The surface this nanobody covers on its target, a bacterial SCP2 domain-containing protein, is mostly helical, with a short stretch of strand and an adjoining loop. It mixes hydrophobic side chains with polar and charged ones.

Target sequence: METHMSDINECLKAANDFKDKMNDNLKVRKLLKRWNPLIHFDTRDSDIKLSFGMSGGMAVSVESGHVGNAELTVTFPTAKDLVDMFYGKLDPTPMYLSGDILVKGHQADVIKLDAITMIIWPEK

Starting nanobody: QVQLVESGGGVVQPGRSLRLSCAASGSVGILYSTGWYRQAPGKQRELVASIYALTGITNYADSVKGRFTISRDNSKNTMYLQMNSLKPEDTAVYYCYAIYPTTSPNGYITRRKYWGQGTQVTVSS

Predicted starting complex, target first:
């Protein structure tokens, strides 16, 4: 597998755009105000790793690499799938069922993460 | 480990109402989503209505919008489908379903879908 600098930059841009979209949403903020996770994202087809931090129902950090200790680790098959998830172009449910997206962490945290995309991208 | 039992089906005249119930029992976990599918003879099973537990977001098939309402009673682990202004084309077996997260032996989190056995709704004069 080979990772290009353009692939990581595209993933970081998508994550930051998702952060901005999420932070403009009051329903997310209210629903998740007591949830303060650090989330690791990575890919199987490439060496992409990023960290997404939340506090008070808002996204507060997006960093390259797996920093700190995360409550959730979410592994996507490809960098494109990760980018598409951040832009609401990917329905993750079939991929969870097939095992293409791999998640480690607590079940309640996975449900909260899924709720964010559902709220900010309401038209499937 | 989760069992779903539907009730409330029957035979009614066009324009009447029915309320379907779906009770969940067994080793219930954190509910992700629940809803109703229906299947008429010779047709594919189609989604009728769904509701997501955490967000409360609902979805309806176009053919039932404005006539059917899905709701939940968390204290009873029960979900309802209120069906108003029933039409002959609503005739079908109605199945409730529920999706719960599960943890696989490898420690990965996935989802499991459970189905009820179905309840017949017949709309005819």
């Amino acid at each position: 597998m080979e990772t290009h600098m353009s692939d990581i930059n595209e993933c970081l841009k998508a994550a930051n755009d998702f952060k901005d979209k999420m932070n403009d949403n009051l329903k997310v903020r209210k629903l998740l105000k007591r949830w303060n996770p650090l989330i690791h994202f990575d890919t199987r087809d490439s060496d992409i790793k990023l960290s997404f931090g939340m506090s008070g129902g808002m996204a507060v950090s997006v960093e390259s690499g797996h920093v700190g200790n995360a409550e959730l680790t979410v592994t996507f098959p490809t960098a494109k799938d990760l980018v598409d998830m951040f832009y609401g172009k990917l329905d993750p449910t079939p991929m969870y069922l097939s095992g293409d997206i791999l998640v480690k962490g607590h079940q309640a945290d996975v449900i909260k993460l899924d709720a964010i995309t559902m709220i900010i991208w309401p038209e499937k | 480990q989760v069992q779903l039992v539907e009730s409330g089906g029957g035979v009614v005249q066009p324009g009447r109402s029915l309320r379907l119930s779906c009770a969940a029992s067994g080793s219930v976990g954190i509910l992700y989503s629940t809803g109703w599918y229906r299947q008429a003879p010779g047709k594919q099973r189609e989604l009728v209505a769904s509701i997501y537990a955490l967000t409360g977001i609902t979805n309806y098939a176009d053919s039932v919008k404005g006539r059917f309402t899905i709701s939940r009673d968390n204290s009873k682990n029960t979900m309802y489908l209120q069906m108003n202004s029933l039409k002959p084309e609503d005739t079908a077996v109605y199945y409730c379903y529920a999706i719960y997260p599960t943890t696989s032996p490898n420690g990965y989190i996935t989802r499991r879908k459970y189905w009820g056995q179905g309840t017949q709704v017949t709309v005819s004069s």

All structures here come from a model, and the effects on binding are computed from them, not measured. Residues are numbered sequentially along each chain, not by an antibody scheme. Every mutation is in the binder, and each mutant is made from and compared with the baseline, the best design so far.

Q: Gly107 in CDR3 only grazes target Val103 and Lys104. What does p.Gly107Trp do?

A: Predicted affinity falls sharply, and the model cannot place the binder with confidence. The loop may need glycine's backbone freedom, or there may be no room for an indole ring beside the target's strand.

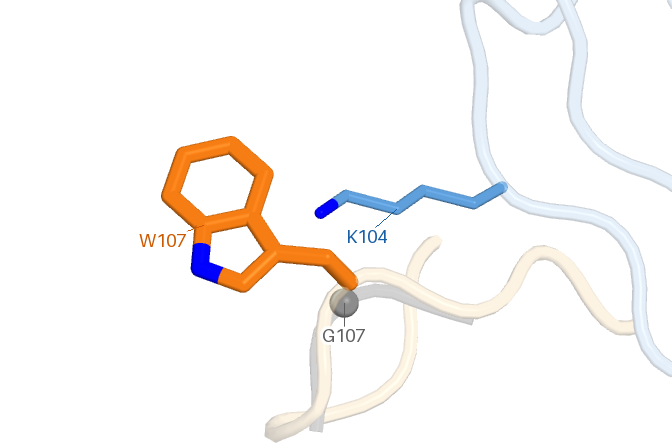
The p.Gly107Trp site with target Lys104, showing the old side chain in gray, the new one in orange and the target in blue. Only one of the repeated predictions is pictured each time, with dashes for its possible hydrogen bonds; the text follows the consensus of the predictions, so the two can differ.

Q: Tyr108 in CDR3 lies against Leu102 and Lys104 of the target. How does p.Tyr108Glu fare?

A: It ranks worse. Glutamate stays against the lysine but loses the leucine, while binder Tyr32 gains a hydrogen bond to target Asp114. A negative charge near the lysine apparently cannot make up for the ring's broad packing surface.

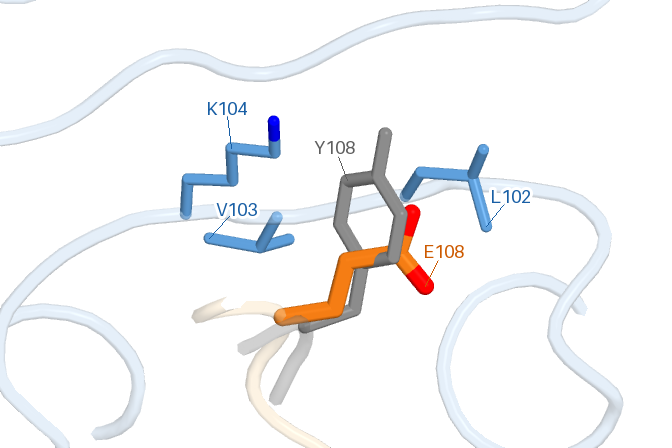
Close-up of p.Tyr108Glu with target Leu102, Val103 and Lys104.

Q: Leu54 in CDR2 nestles among target Leu31, Ile111, Lys112 and Ala115. What follows from p.Leu54Val?

A: The mutant is far less likely to bind, by the model, and has no reliable pose. Valine is still hydrophobic, but it is shorter and branches closer to the backbone, so it probably cannot fill this patch as leucine does.

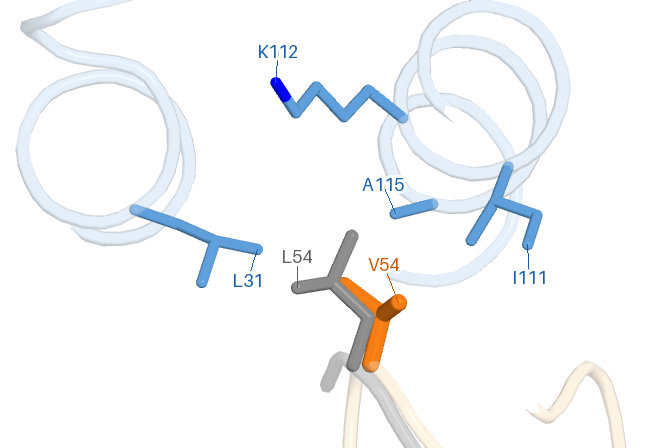
The p.Leu54Val site with target Leu31, Ile111, Lys112 and Ala115.

Q: Tyr52 in CDR2 rests on target Met118. What is the effect of p.Tyr52Asp?

A: It is predicted to be strongly deleterious, and the binder's placement becomes uncertain. Aromatic rings pair well with methionine, so a short, charged side chain that prefers water is likely a poor substitute.

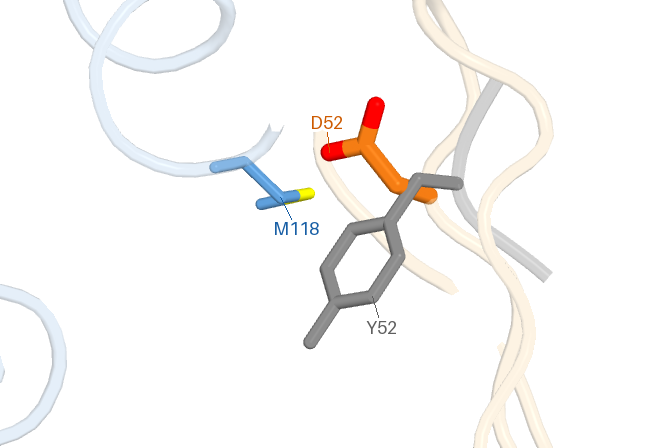
Close-up of p.Tyr52Asp with target Met118.

Q: What if Tyr108, the CDR3 residue against target Leu102 and Lys104, becomes aliphatic through p.Tyr108Leu?

A: Predicted affinity falls. The new side chain keeps target Leu102 but loses target Lys104, the reverse of glutamate, and binder Tyr32 picks up a hydrogen bond to target Thr93. Together, the two mutants suggest that tyrosine is useful because it can span both neighbours.

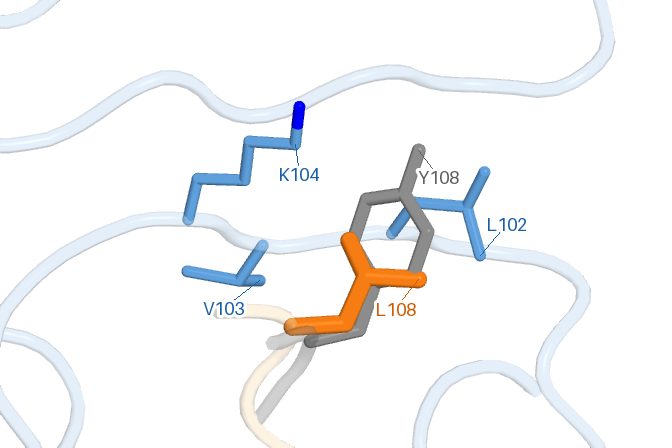
The p.Tyr108Leu site with target Leu102, Val103 and Lys104.

Q: How does p.Tyr52Thr do, putting a small, uncharged residue where the CDR2 tyrosine meets target Met118?

A: This mutant ranks worse. Threonine still touches the methionine, but presumably covers less of it than a ring does. The lack of charge may explain why the penalty is milder than with aspartate.

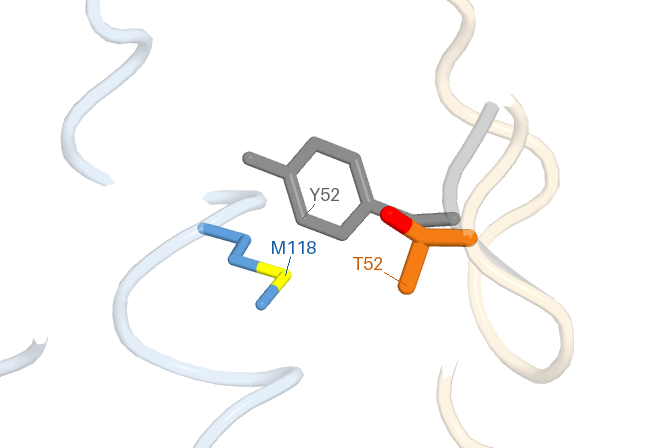
View of p.Tyr52Thr with target Met118.

Q: Thr110 in CDR3 forms a hydrogen bond with the backbone of target Tyr96. What happens with p.Thr110Tyr?

A: The mutation is expected to reduce affinity. The hydrogen bond disappears, and tyrosine finds no lasting contact with the target. Both residues carry a hydroxyl, but tyrosine's probably sits too far out to reach the same partner.

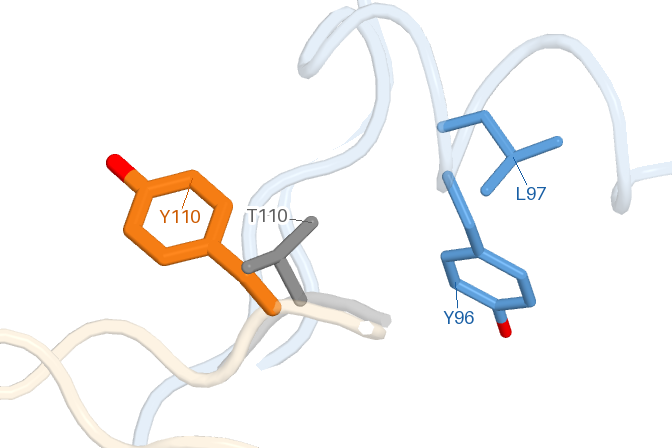
Close-up of p.Thr110Tyr with target Tyr96 and Leu97.

Q: Asn106 in CDR3 makes only glancing contact with target Lys104. Where does p.Asn106Phe rank?

A: It ranks far worse, with no dependable bound arrangement. So faint an original contact does not explain this result. Asparagine often supports tight turns, so the loop's shape may be at stake.

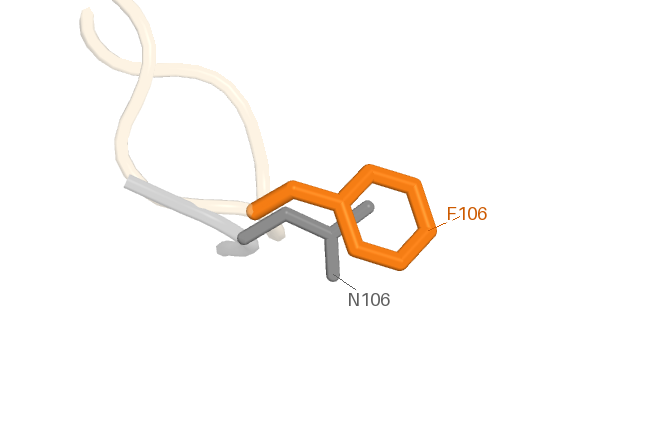
The p.Asn106Phe mutant laid onto the earlier design's pose, with no target residue near enough to draw.

Q: Ile109 in CDR3 shares a backbone-to-backbone hydrogen bond with target Val103 and sits against target Gly105, His106, Gln107 and Val110. What does p.Ile109Glu bring?

A: Predicted affinity drops steeply, and the model no longer settles on a complex. Burying a carboxylate in this snug site is probably costly, and could also disturb the backbone pairing with the target's strand.

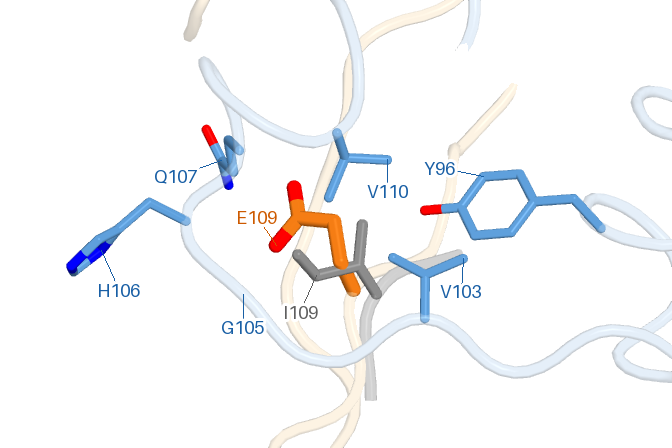
The p.Ile109Glu site with target Tyr96, Val103, Gly105, His106, Gln107 and Val110.

Q: With p.Tyr52Lys, a long, flexible chain replaces the CDR2 ring on target Met118. What is the result?

A: By the model, binding becomes less likely. Lysine reaches the methionine, but binder Leu54 loses its contact with target Ala115. Aspartate, threonine and lysine all trail tyrosine, which suggests that this spot prefers a broad aromatic face.

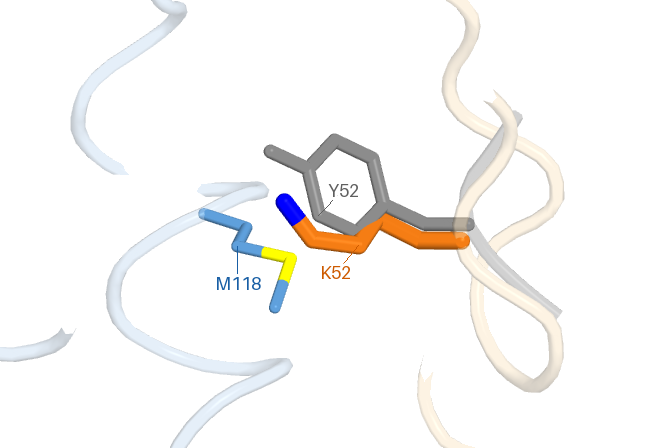
Close-up of p.Tyr52Lys with target Met118.

Q: Ile30 in CDR1 leans on target Ala108 and Ile111. How does p.Ile30Phe compare?

A: It is predicted to be deleterious. Phenylalanine holds no consistent target contact, and binder Arg111 loses its salt bridge to target Asp114. Binder Tyr32 gains contact with target Ile111 and a hydrogen bond to target Asp114, and binder Ile109 now meets target Tyr96. The ring may be too bulky for the site, shifting the interface around it.

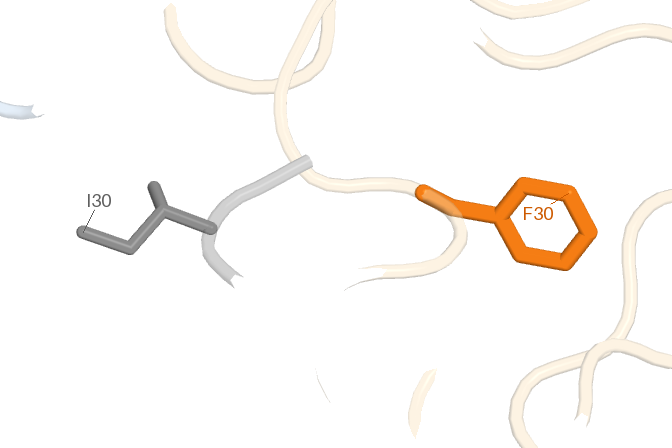
The p.Ile30Phe site with the old binder laid onto the new pose and no target residue near enough to draw.

Q: Pro101 in CDR3 contacts target Gln107 and Ile111. What comes of p.Pro101Ala?

A: Predicted affinity rises, and this mutant replaces the starting design as the baseline. Alanine keeps both contacts, while binder Ile30 gains packing against target Gln107 and binder Ile109 against target Val103. Since the gains lie elsewhere, removing proline's backbone constraint may let the loops settle more closely.

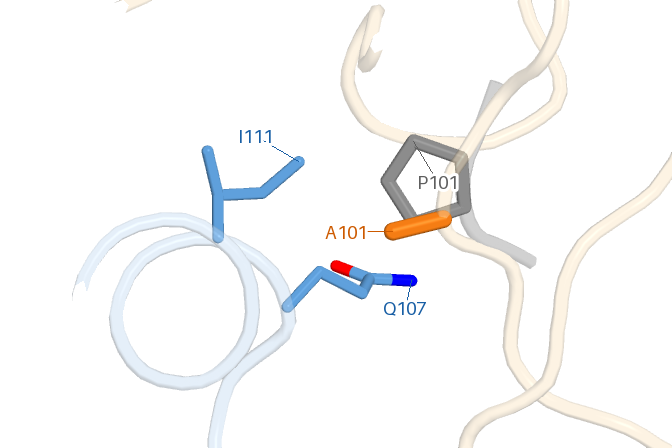
View of p.Pro101Ala with target Gln107 and Ile111.

Q: Next door in CDR3, Thr102 just brushes target Gln107. What does adding p.Thr102Ile do?

A: It is predicted to be neutral and is not carried forward. Isoleucine's contact with the glutamine is equally faint, so the added hydrophobic surface seems to find little to cover.

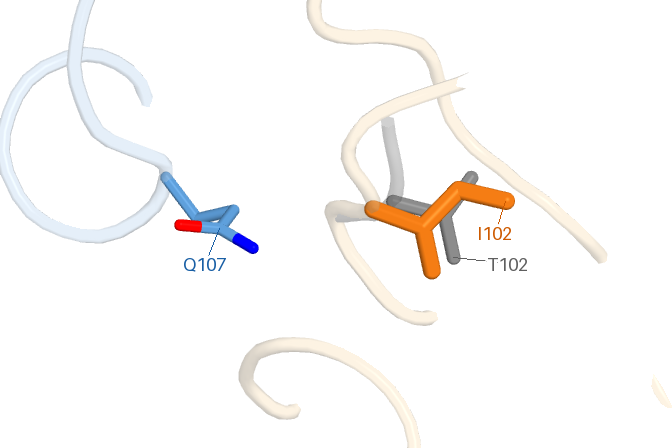
Close-up of p.Thr102Ile with target Gln107.

Q: Tyr32 in CDR1 lies against target Asp114 and Met118. How does the baseline respond to p.Tyr32Val?

A: The mutant ranks worse. Valine only skims target Ile111, and other contacts lapse: binder Leu54 with target Leu31, binder Ala101 with target Ile111, and binder Tyr108 with target Val103. A large side chain here may help to seat the other loops as well as its own.

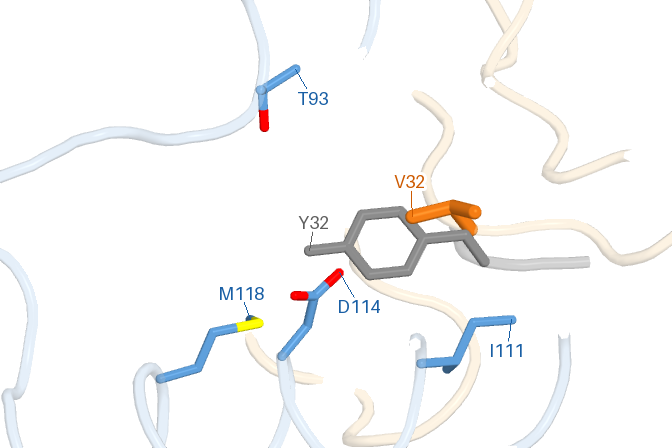
The p.Tyr32Val site with target Thr93, Ile111, Asp114 and Met118.

Q: Arg111 in CDR3 forms a salt bridge with target Asp114 and a hydrogen bond with target Thr93, and lies along target Thr93, Tyr96 and Leu97. What does p.Arg111Phe do?

A: It is expected to enhance affinity greatly, and it joins p.Pro101Ala in the baseline. Phenylalanine gives up the polar bonds and fits against target Tyr96, Leu97 and Val110. Binder Tyr32 now hydrogen-bonds to target Thr93 and contacts both it and target Tyr96. Meanwhile, binder Ala101 loses target Ile111, and binder Tyr108 loses target Leu102 and Val103. The likely explanation is that this largely hydrophobic patch suits a ring better than a charge, whose salt bridge must repay the cost of shedding water.

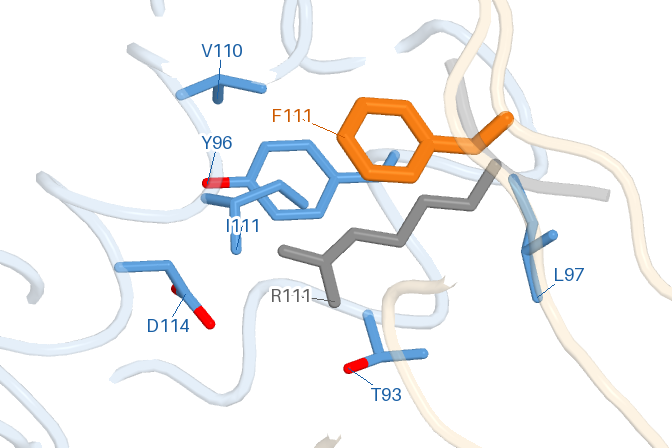
Close-up of p.Arg111Phe with target Thr93, Tyr96, Leu97, Val110, Ile111 and Asp114.

Q: Ile30 in CDR1 now touches target Gln107, Ala108 and Ile111. What is the effect of p.Ile30Leu?

A: Predicted affinity is about the same, so the baseline keeps isoleucine. Leucine reaches the same target residues. Given the phenylalanine result, the site appears to accept a medium-sized aliphatic chain with either branching pattern more readily than a ring.

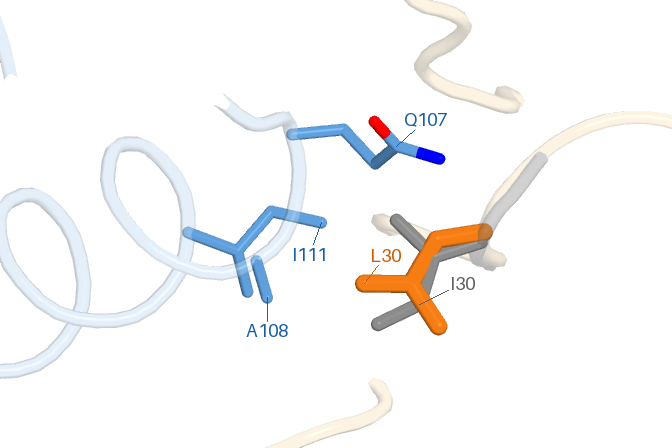
View of p.Ile30Leu with target Gln107, Ala108 and Ile111.

Q: In this baseline, Tyr32 of CDR1 hydrogen-bonds to target Thr93 and Asp114, and rests against both as well as target Tyr96 and Ile111. How does p.Tyr32Phe fare?

A: It ranks about level, and tyrosine stays. Phenylalanine loses the hydrogen bonds but preserves the packing. Read alongside the valine mutant, this suggests that the ring contributes more than the hydroxyl.

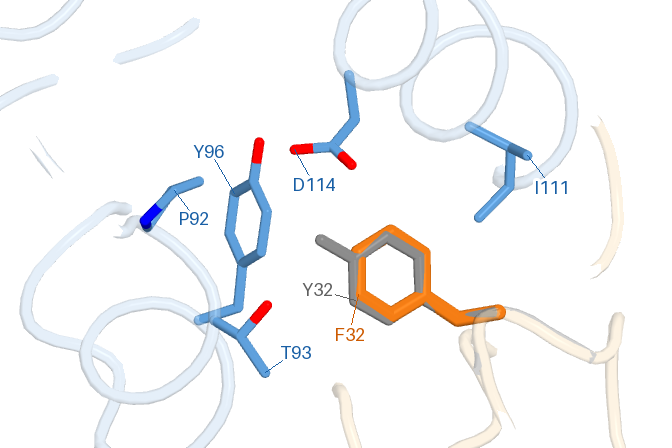
The p.Tyr32Phe site with target Pro92, Thr93, Tyr96, Ile111 and Asp114.

The best design overall carries p.Pro101Ala and p.Arg111Phe, both in CDR3. It ranks far better than the starting nanobody, and its interface is predicted with confidence.

Final sequence: QVQLVESGGGVVQPGRSLRLSCAASGSVGILYSTGWYRQAPGKQRELVASIYALTGITNYADSVKGRFTISRDNSKNTMYLQMNSLKPEDTAVYYCYAIYATTSPNGYITFRKYWGQGTQVTVSS

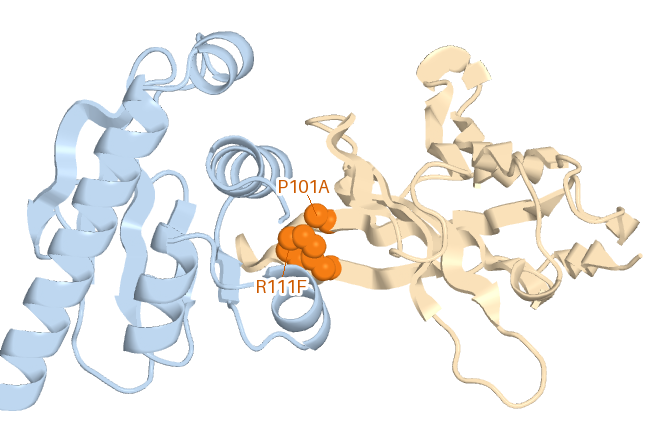
The whole final complex, with the target in pale blue, the binder in pale orange and the side chains that differ from the start as orange spheres.

Q: What does this target want from a binder?

A: The predictions favor well-fitted hydrophobic and aromatic side chains over the target's helices. In CDR3, that means phenylalanine at 111 against target Tyr96, Leu97 and Val110, even at the cost of a salt bridge. In CDR1, they favor a ring at 32 and isoleucine or leucine at 30. In CDR2, they favor leucine at 54 and tyrosine at 52, which shares target Met118 with binder Ile57.

Along the target's strand and loop, the preferred CDR3 keeps Ile109 and Gly107, whose backbones pair with target Val103 and Gly105 respectively in the final model. It also keeps Asn106, Tyr108 and Thr110, with alanine in place of proline at 101. Binder Thr103 adds hydrogen bonds to target Gly105 and Gln107, though no mutant tests their worth.

The changes to avoid, by these predictions, are charged residues at binder positions 52, 108 and 109, smaller side chains at 32, 52, 54 and 108, and bulky rings at 30, 106, 107 and 110. Added hydrophobic bulk appears to help only where the target offers a matching surface and the loop has room for it.